Engineer: The target is the invasion associated locus B (IalB) protein from Pleomorphomonadaceae.

Target sequence: MNGRTLATALILLVGAATTATAQTPTLLEQQGDWAAYGYTAGGGKVCYIISQPKASEPKGVNRDPIYMFVTNRPKEGVNHEISVITGYPYKEGSKTTIKIGSDTFVLFTKEDGAWVENAAEEARMITSMRAGADMVVSGTSRRGTVTTDTYSLKGVTAALKRIDTECR

Starting binder sequence: MSEERREELERELEETFEQFLKMLRKFEKVMEELKKANAPDAERLMERLEKYAAVMQVLIEKMEKIIEELQKQ

Structure prediction before any mutation:
Amino acid sequence: MNGRTLATALILLVGAATTATAQTPTLLEQQGDWAAYGYTAGGGKVCYIISQPKASEPKGVNRDPIYMFVTNRPKEGVNHEISVITGYPYKEGSKTTIKIGSDTFVLFTKEDGAWVENAAEEARMITSMRAGADMVVSGTSRRGTVTTDTYSLKGVTAALKRIDTECR
Amino acid sequence: MSEERREELERELEETFEQFLKMLRKFEKVMEELKKANAPDAERLMERLEKYAAVMQVLIEKMEKIIEELQKQ
Repeated sequence: MNGRTLATALILLVGAATTATAQTPTLLEQQGDWAAYGYTAGGGKVCYIISQPKASEPKGVNRDPIYMFVTNRPKEGVNHEISVITGYPYKEGSKTTIKIGSDTFVLFTKEDGAWVENAAEEARMITSMRAGADMVVSGTSRRGTVTTDTYSLKGVTAALKRIDTECR
Repeated sequence: MSEERREELERELEETFEQFLKMLRKFEKVMEELKKANAPDAERLMERLEKYAAVMQVLIEKMEKIIEELQKQ
């Protein structure tokens, strides 16, 4: 399949998938390594910023997509909810750790996701993200493999400002 | 565009599409679980679906940009 044929087929598949959802998220802006998106669901606005790791260890493993989110859902009273999709099922009972400079945060895990335990720690982590250059996320797979994913925080403050403006 | 850049974009497109398919399969699996879920589990499963859909949208945007670049002569 040549590049034009592949490109045409992918456009059709992408279009069909997006029409199956009632509200397609709109890219609000890209700020460094963080993209801000917004959409409407259930009559309320939802905004998020999203990034993917710059580097992941170990290399050469088959992982699903890896992303971190910060989400605002003002109708539901959710502000700056941090979540990770790690690209594998976590080992049951394991925690994810996140290091930003000298700060360490512990996230609980469920299936392939990780979240901050409480609002105070979530607010502390947002402050660290605004002040930091990099963020290292460590998790343990069901098979016992320890992964480290390194995110850039370049642009995170501007991206947060955008969703705080758009979804307040 | 150089042939090297074109080949890089084609490889990136294929890789991004594979990642999209991985998320679509996870989305479909959770949809099947949602059909069987009681109310407490349904809320958790819907949150997972929203996150998977968000990732799929990012991957769609990336593919659209790559396709646009490949269509330039």

Structures and outcomes alike are computed from models of the interface, and no experiment stands behind them.

The first trial puts isoleucine in place of Val55. This residue sits on the binder's second helix and packs on the target's Tyr67. Does the mutation render the binder less effective at binding the target?

Analyst: No, it is predicted to be more effective, by a plain margin. Ile55 keeps the contact with the target's Tyr67 and adds Phe69 and Ile85. The likely reason is size: one extra carbon gives more greasy surface to bury among apolar and aromatic neighbors. Some packing from binder residues Leu13, Glu14 and Ile67 onto the target's first helix disappears, but that doesn't cancel the predicted gain. The mutation is carried forward, so the working design now has Ile55.

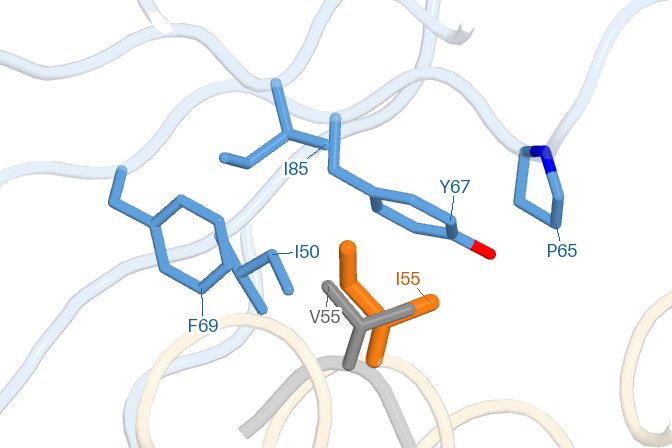
Close-up of isoleucine in place of Val55, with the old side chain gray, the new one orange, and the target's Ile50, Pro65, Tyr67, Phe69 and Ile85 blue. Dashes in these pictures mark polar contacts in a single prediction; the text goes by what most predictions agree on, which may be fewer bonds.

Engineer: The second trial moves to helix 1, with glutamate in place of Gln19. The glutamine packs on the target's Pro65. Is binding to the target worse or better with this mutation?

Analyst: Neither; predicted binding is essentially unchanged, and the working design keeps Gln19. Glu19 rests on the same proline. The two side chains are close in size, and proline offers no charge for the new carboxylate to pair with, which probably explains the flat result.

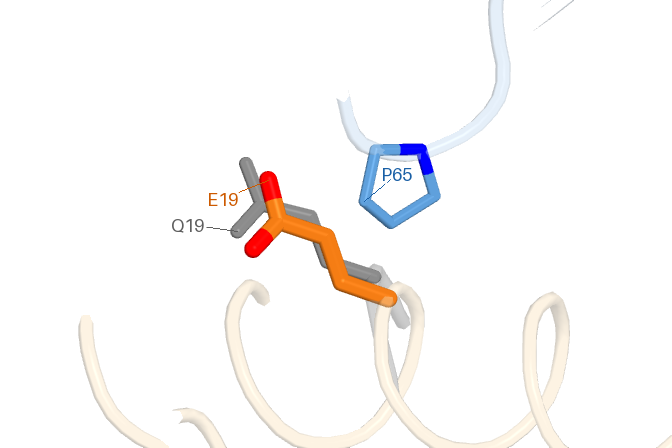
Close-up of glutamate in place of Gln19, with the target's Pro65 drawn.

Engineer: The third trial returns to position 55, with leucine in place of Ile55. The isoleucine packs on the target's Tyr67, Phe69 and Ile85. Choose one label for the mutation: beneficial, detrimental, or neutral.

Analyst: Detrimental, with a large predicted loss. Leu55 still meets Tyr67 and reaches the target's Ile50, but it loses Phe69 and Ile85, and the whole modelled binder shifts on the target. Leucine and isoleucine have the same number of atoms and are both greasy, so the shape of the side chain is the likelier cause than its size or polarity. Ile55 stays.

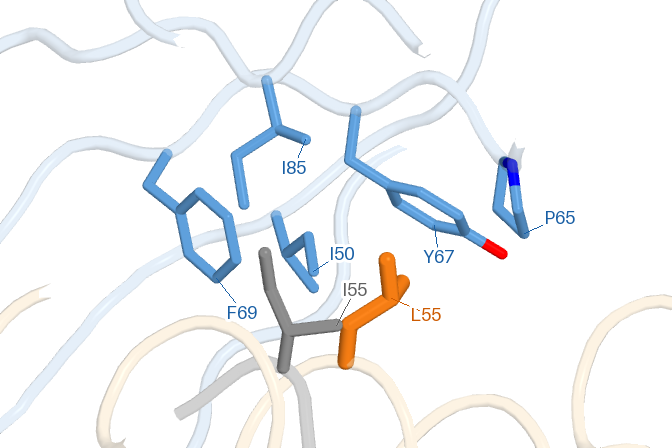
Close-up of leucine in place of Ile55, with the target's Ile50, Pro65, Tyr67, Phe69 and Ile85 drawn.

Engineer: The fourth trial puts serine in place of Glu50, on helix 2. The glutamate forms a salt bridge with the target's Arg73. Is binding gained or reduced?

Analyst: Neither; it's predicted to be about the same, so Glu50 stays. Ser50 is too short to replace the salt bridge and only grazes the target's Tyr39. However, the binder's Glu47 now pairs with Arg73. That substitute acid may be why losing the original one costs so little.

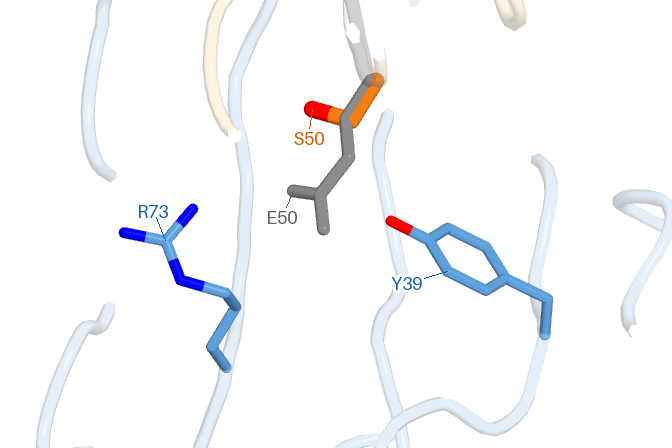
Close-up of serine in place of Glu50, with the target's Tyr39 and Arg73 drawn.

Engineer: In the fifth trial, methionine takes the place of Arg48 on helix 2. The arginine packs on the target's Glu111 and forms a salt bridge with it. Determine whether binding rises after this mutation.

Analyst: No, it stays flat in the prediction, and the working design keeps Arg48. Met48 gives up the salt bridge but still packs on Glu111, and it adds the target's Trp115. A plausible reading is an even trade, with apolar contact on the tryptophan making up for the lost charge pair. Small contact changes elsewhere in the interface make that reading less certain.

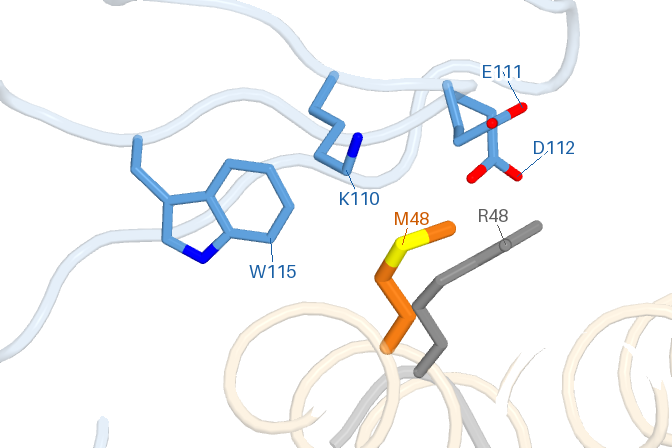
Close-up of methionine in place of Arg48, with the target's Lys110, Glu111, Asp112 and Trp115 drawn.

Engineer: The sixth trial puts asparagine in place of Tyr52. This helix 2 tyrosine packs on the target's Ile85 and Asp112, and also hydrogen-bonds to Asp112. Is the variant predicted to be the better binder here?

Analyst: No, it is predicted to be worse, and by a large margin. Asn52 holds no steady contact with the target at all. Asparagine is polar but much smaller and has no aromatic ring, so it probably can't fill the space the tyrosine occupies. Two neighboring contacts also go: the binder's Lys22 packing on Asp64, and its Arg48 packing on Glu111. Tyr52 stays.

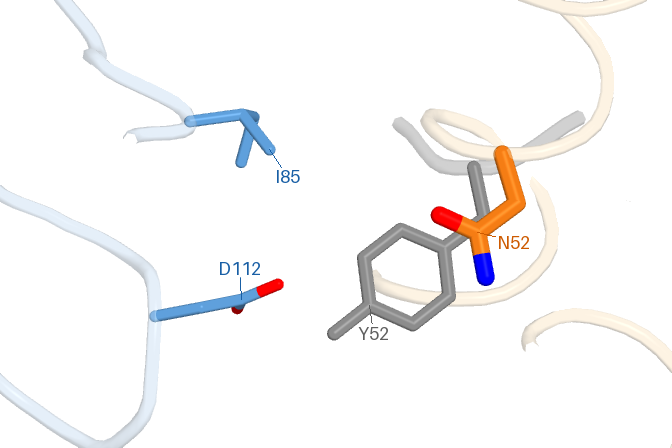
Close-up of asparagine in place of Tyr52, with the target's Ile85 and Asp112 drawn.

Engineer: The seventh trial is on helix 1, with valine in place of Phe17. The phenylalanine packs on Leu10 in the target's first helix. Does this render the binder less effective at binding the target?

Analyst: No; it is predicted to be equally effective, and Phe17 stays. Val17 packs on the target's Leu6 and Ala7 instead of Leu10, while the binder's Leu21 picks up Leu10. This stretch of the target is lined with small and greasy side chains, so a smaller apolar residue can probably still find partners there.

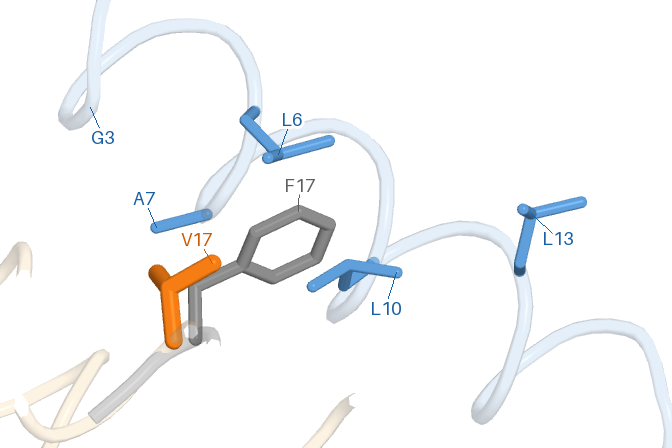
Close-up of valine in place of Phe17, with the target's Gly3, Leu6, Ala7, Leu10 and Leu13 drawn.

Engineer: The eighth trial puts methionine in place of Ile67, toward the end of helix 2. In the working design, the isoleucine packs on the target's Ala7. Is binding to the target worse or better?

Analyst: Neither; the prediction is unchanged, and Ile67 stays. Met67 packs on the same alanine. Both side chains are apolar and alanine offers little surface to grip, so the swap probably has little to act on.

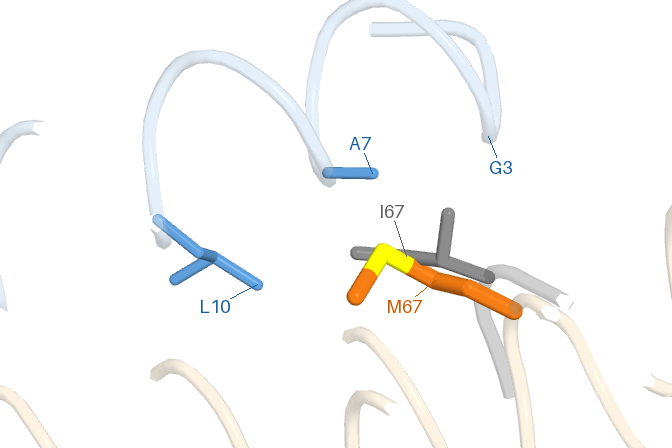
Close-up of methionine in place of Ile67, with the target's Gly3, Ala7 and Leu10 drawn.

Engineer: The ninth trial puts phenylalanine in place of Arg44, on helix 2. The arginine packs on the target's Lys110, with the two positive charges close together. Choose one label: beneficial, detrimental, or neutral.

Analyst: Beneficial, with a plain predicted improvement. Phe44 still packs on Lys110 and now also covers the target's Glu111 and Trp115. The binder's Glu47 gains a hydrogen bond to Trp115, while its Arg48 loses the salt bridge with Glu111. The mutation removes a like-charge clash and adds an aromatic surface beside a tryptophan, and either or both could account for the gain. The working design now carries Phe44 along with Ile55.

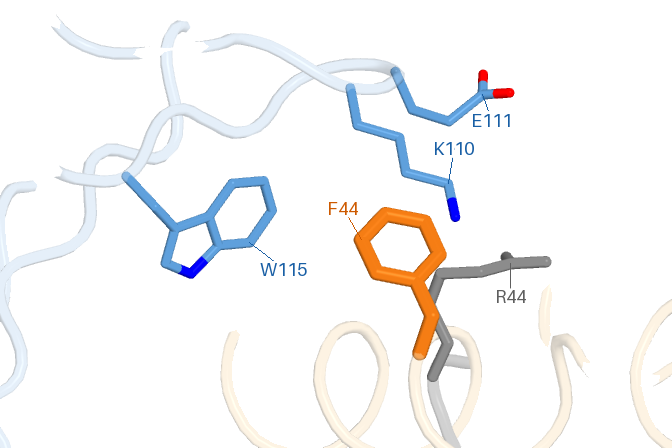
Close-up of phenylalanine in place of Arg44, with the target's Lys110, Glu111 and Trp115 drawn.

Engineer: The tenth trial puts isoleucine in place of Met23, on helix 1. The methionine packs on the target's Pro65. Is binding gained or reduced?

Analyst: Neither; it's predicted to hold level, and Met23 stays. Ile23 packs on the same proline, so one apolar contact simply replaces another. The binder's Lys51 gains a hydrogen bond to the target's Thr71, with no visible benefit to the prediction.

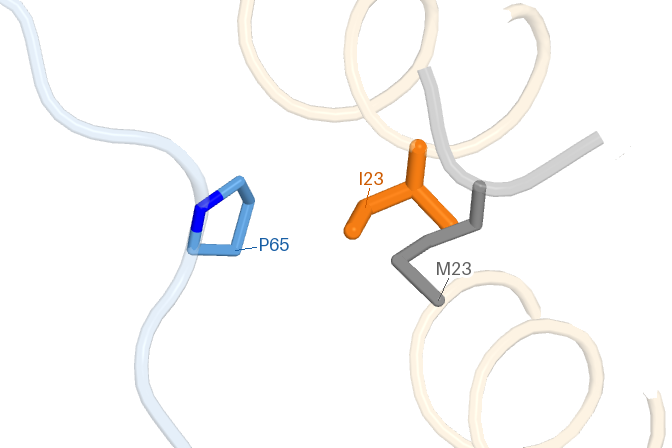
Close-up of isoleucine in place of Met23, with the target's Pro65 drawn.

Engineer: The eleventh trial reverses a charge on helix 2, with arginine in place of Glu47. The glutamate hydrogen-bonds to the target's Trp115 but lies near the target's Glu81, which is also negative. Determine whether binding rises.

Analyst: No, it is predicted to stay flat, and Glu47 stays. Arg47 forms a salt bridge with the target's Glu76, but it also packs against Arg73, another positive charge. The hydrogen bond to Trp115 is gone. The target shows both charges here, so either sign probably finds one partner and one repulsion.

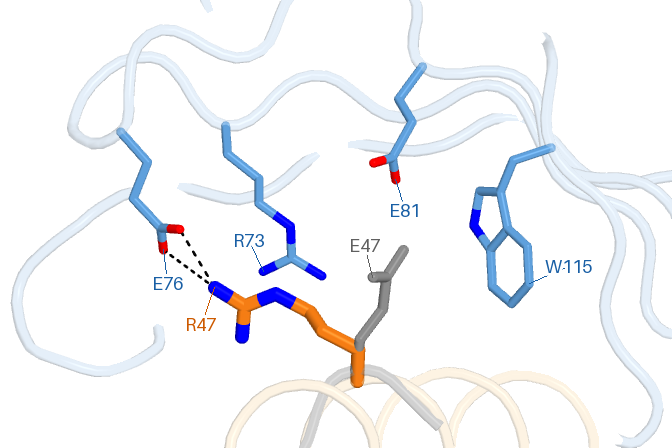
Close-up of arginine in place of Glu47, with the target's Arg73, Glu76, Glu81 and Trp115 drawn.

Engineer: The twelfth trial puts glycine in place of Ala54, on helix 2. The alanine packs on the target's Tyr48 and Phe69. Is this variant predicted to be the better binder here?

Analyst: No, it is predicted to be comparable, and Ala54 stays. Gly54 has only faint contact with Tyr48, Ile50 and Phe69. Just one methyl group is lost, and the binder's Lys51 gains a hydrogen bond to Thr71 and a salt bridge with Glu81 on the target, which may offset it. Glycine also tends to loosen helices, but no such cost shows in this prediction.

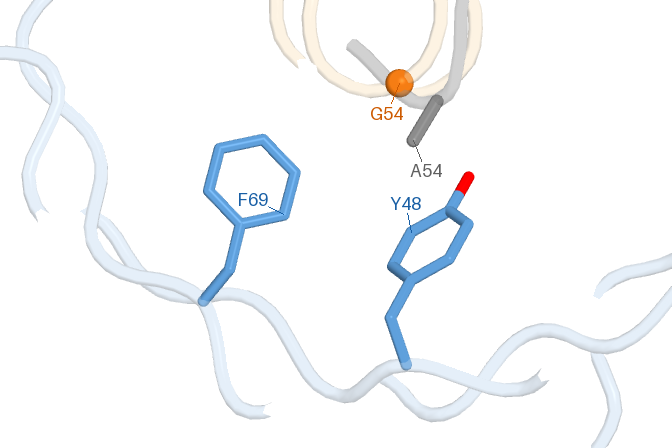
Close-up of glycine in place of Ala54, with the target's Tyr48 and Phe69 drawn.

Engineer: In the thirteenth trial, alanine takes the place of Val58 on helix 2. The valine packs on the target's Tyr37, Ile50 and Tyr67. Does the mutation render the binder less effective?

Analyst: No; it is predicted to be equally effective, and Val58 stays. The smaller Ala58 keeps only Tyr67. Nearby, the binder's Gln57 moves onto Tyr37 and its Glu61 onto Leu27, though Glu61 loses its hydrogen bond to Tyr37. Those neighbors may cover much of the surface the valine leaves.

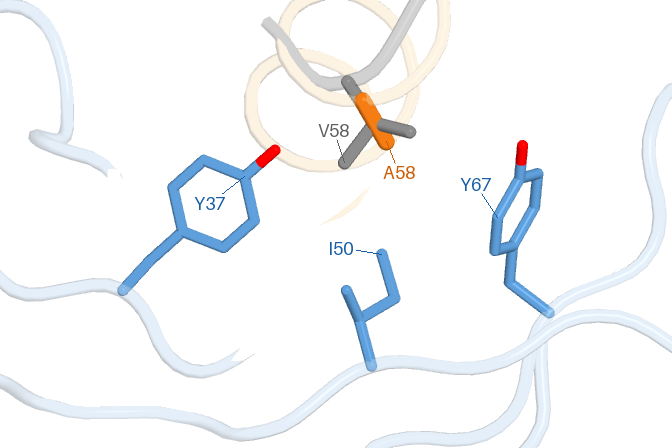
Close-up of alanine in place of Val58, with the target's Tyr37, Ile50 and Tyr67 drawn.

Engineer: The fourteenth trial tests an aromatic at position 55, with tyrosine in place of Ile55. The isoleucine packs on the target's Tyr67, Phe69 and Ile85. Is binding worse or better?

Analyst: Worse, and the predicted drop is large. Tyr55 touches the target's Ile50, Gln52, Pro65 and Tyr67, but loses Phe69 and Ile85, just as leucine does. Tyrosine is bulkier and carries a polar hydroxyl, so it probably fits this greasy site poorly despite touching more residues. Val58 also loses its packing on Tyr67. Ile55 stays.

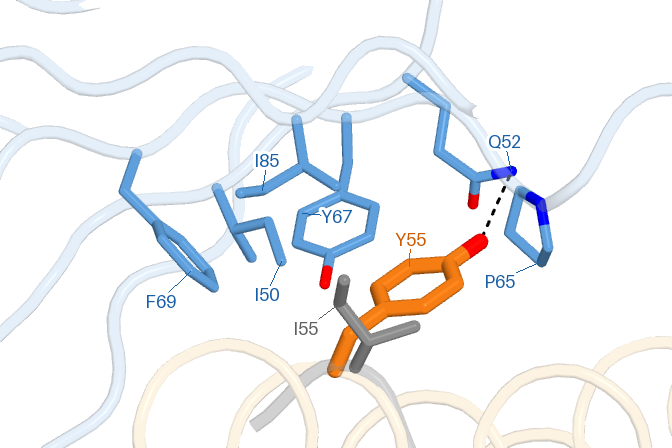
Close-up of tyrosine in place of Ile55, with the target's Ile50, Gln52, Pro65, Tyr67, Phe69 and Ile85 drawn.

Engineer: The fifteenth trial puts isoleucine in place of Lys22, on helix 1. The lysine packs on the target's Asp64 and hydrogen-bonds to Asn62 and to the backbone of Arg63. Choose one label: beneficial, detrimental, or neutral.

Analyst: Neutral, by prediction, so Lys22 stays. Ile22 can't form those hydrogen bonds, but it packs on both Asp64 and Pro65, and the modelled binder shifts its position. Apolar contact with the proline may repay the lost polar contacts, though the shift makes the balance hard to assign.

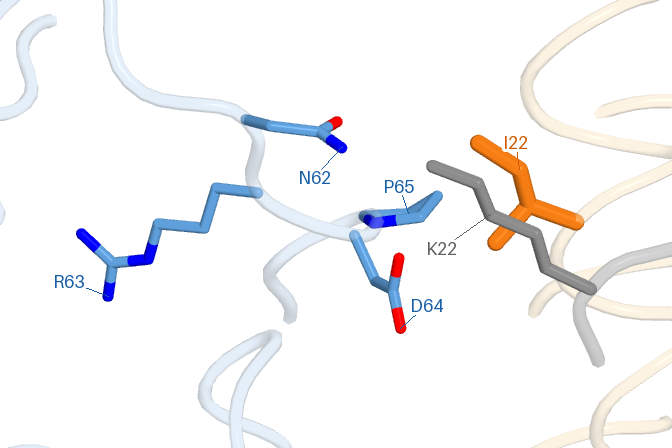
Close-up of isoleucine in place of Lys22, with the target's Asn62, Arg63, Asp64 and Pro65 drawn.

Engineer: The sixteenth trial shortens an acid on helix 2, with aspartate in place of Glu61. The glutamate packs on the target's Tyr37 and hydrogen-bonds to it. Is binding gained or reduced?

Analyst: Neither; it's predicted to be unchanged, and Glu61 stays. Asp61 keeps the hydrogen bond but loses the packing, as expected of a shorter side chain. Retaining the polar contact is probably enough here.

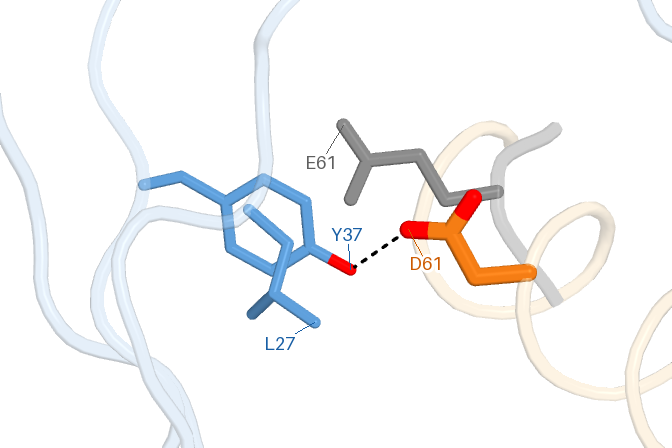
Close-up of aspartate in place of Glu61, with the target's Leu27 and Tyr37 drawn.

Engineer: Which design stands as the best overall?

Analyst: The one from the ninth trial, with isoleucine at 55 and phenylalanine at 44. It is predicted to be far better than the starting design.

Final binder sequence: MSEERREELERELEETFEQFLKMLRKFEKVMEELKKANAPDAEFLMERLEKYAAIMQVLIEKMEKIIEELQKQ

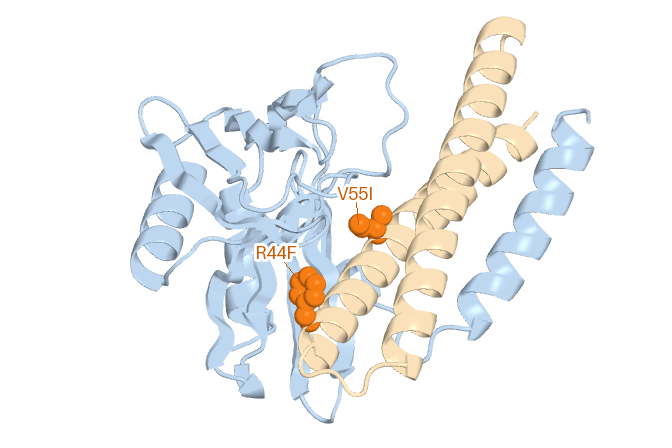
The whole final complex, with the target pale blue, the binder pale orange, and the side chains that differ from the start shown as orange spheres.

Engineer: What does this target want from a binder?

Analyst: The predictions favor a second helix that sets a greasy center against the target's strands. Position 55 is the most demanding: isoleucine beats valine, while leucine and tyrosine both fail badly, so shape matters there as well as greasiness. Position 52 favors tyrosine, which combines an aromatic ring with a hydrogen bond to Asp112; a small polar residue such as asparagine is to be avoided. At position 44, beside Lys110 and Trp115, an aromatic is favored over a positive charge.

Other positions tolerate more. Small apolar residues serve at 54 and 58, and an acid of either length serves at 61. Positions 47, 48 and 50 accept changes of charge or polarity, perhaps because neighboring contacts rearrange. On helix 1, positions 17 and 23 accept different apolar side chains, as does 67 on helix 2, while 19 and 22 tolerate both swaps tried near the Asn62 to Pro65 loop. Lys26, which pairs with Asp64 and Asp112, and Asp41, which pairs with Lys110, look sensible to keep, but neither is tested.

Counting contacts is a poor guide: Tyr55 touches more target residues than Ile55 and is still predicted to be far worse. What the predictions favor is the right shape at 55, the ring at 52 and an aromatic at 44.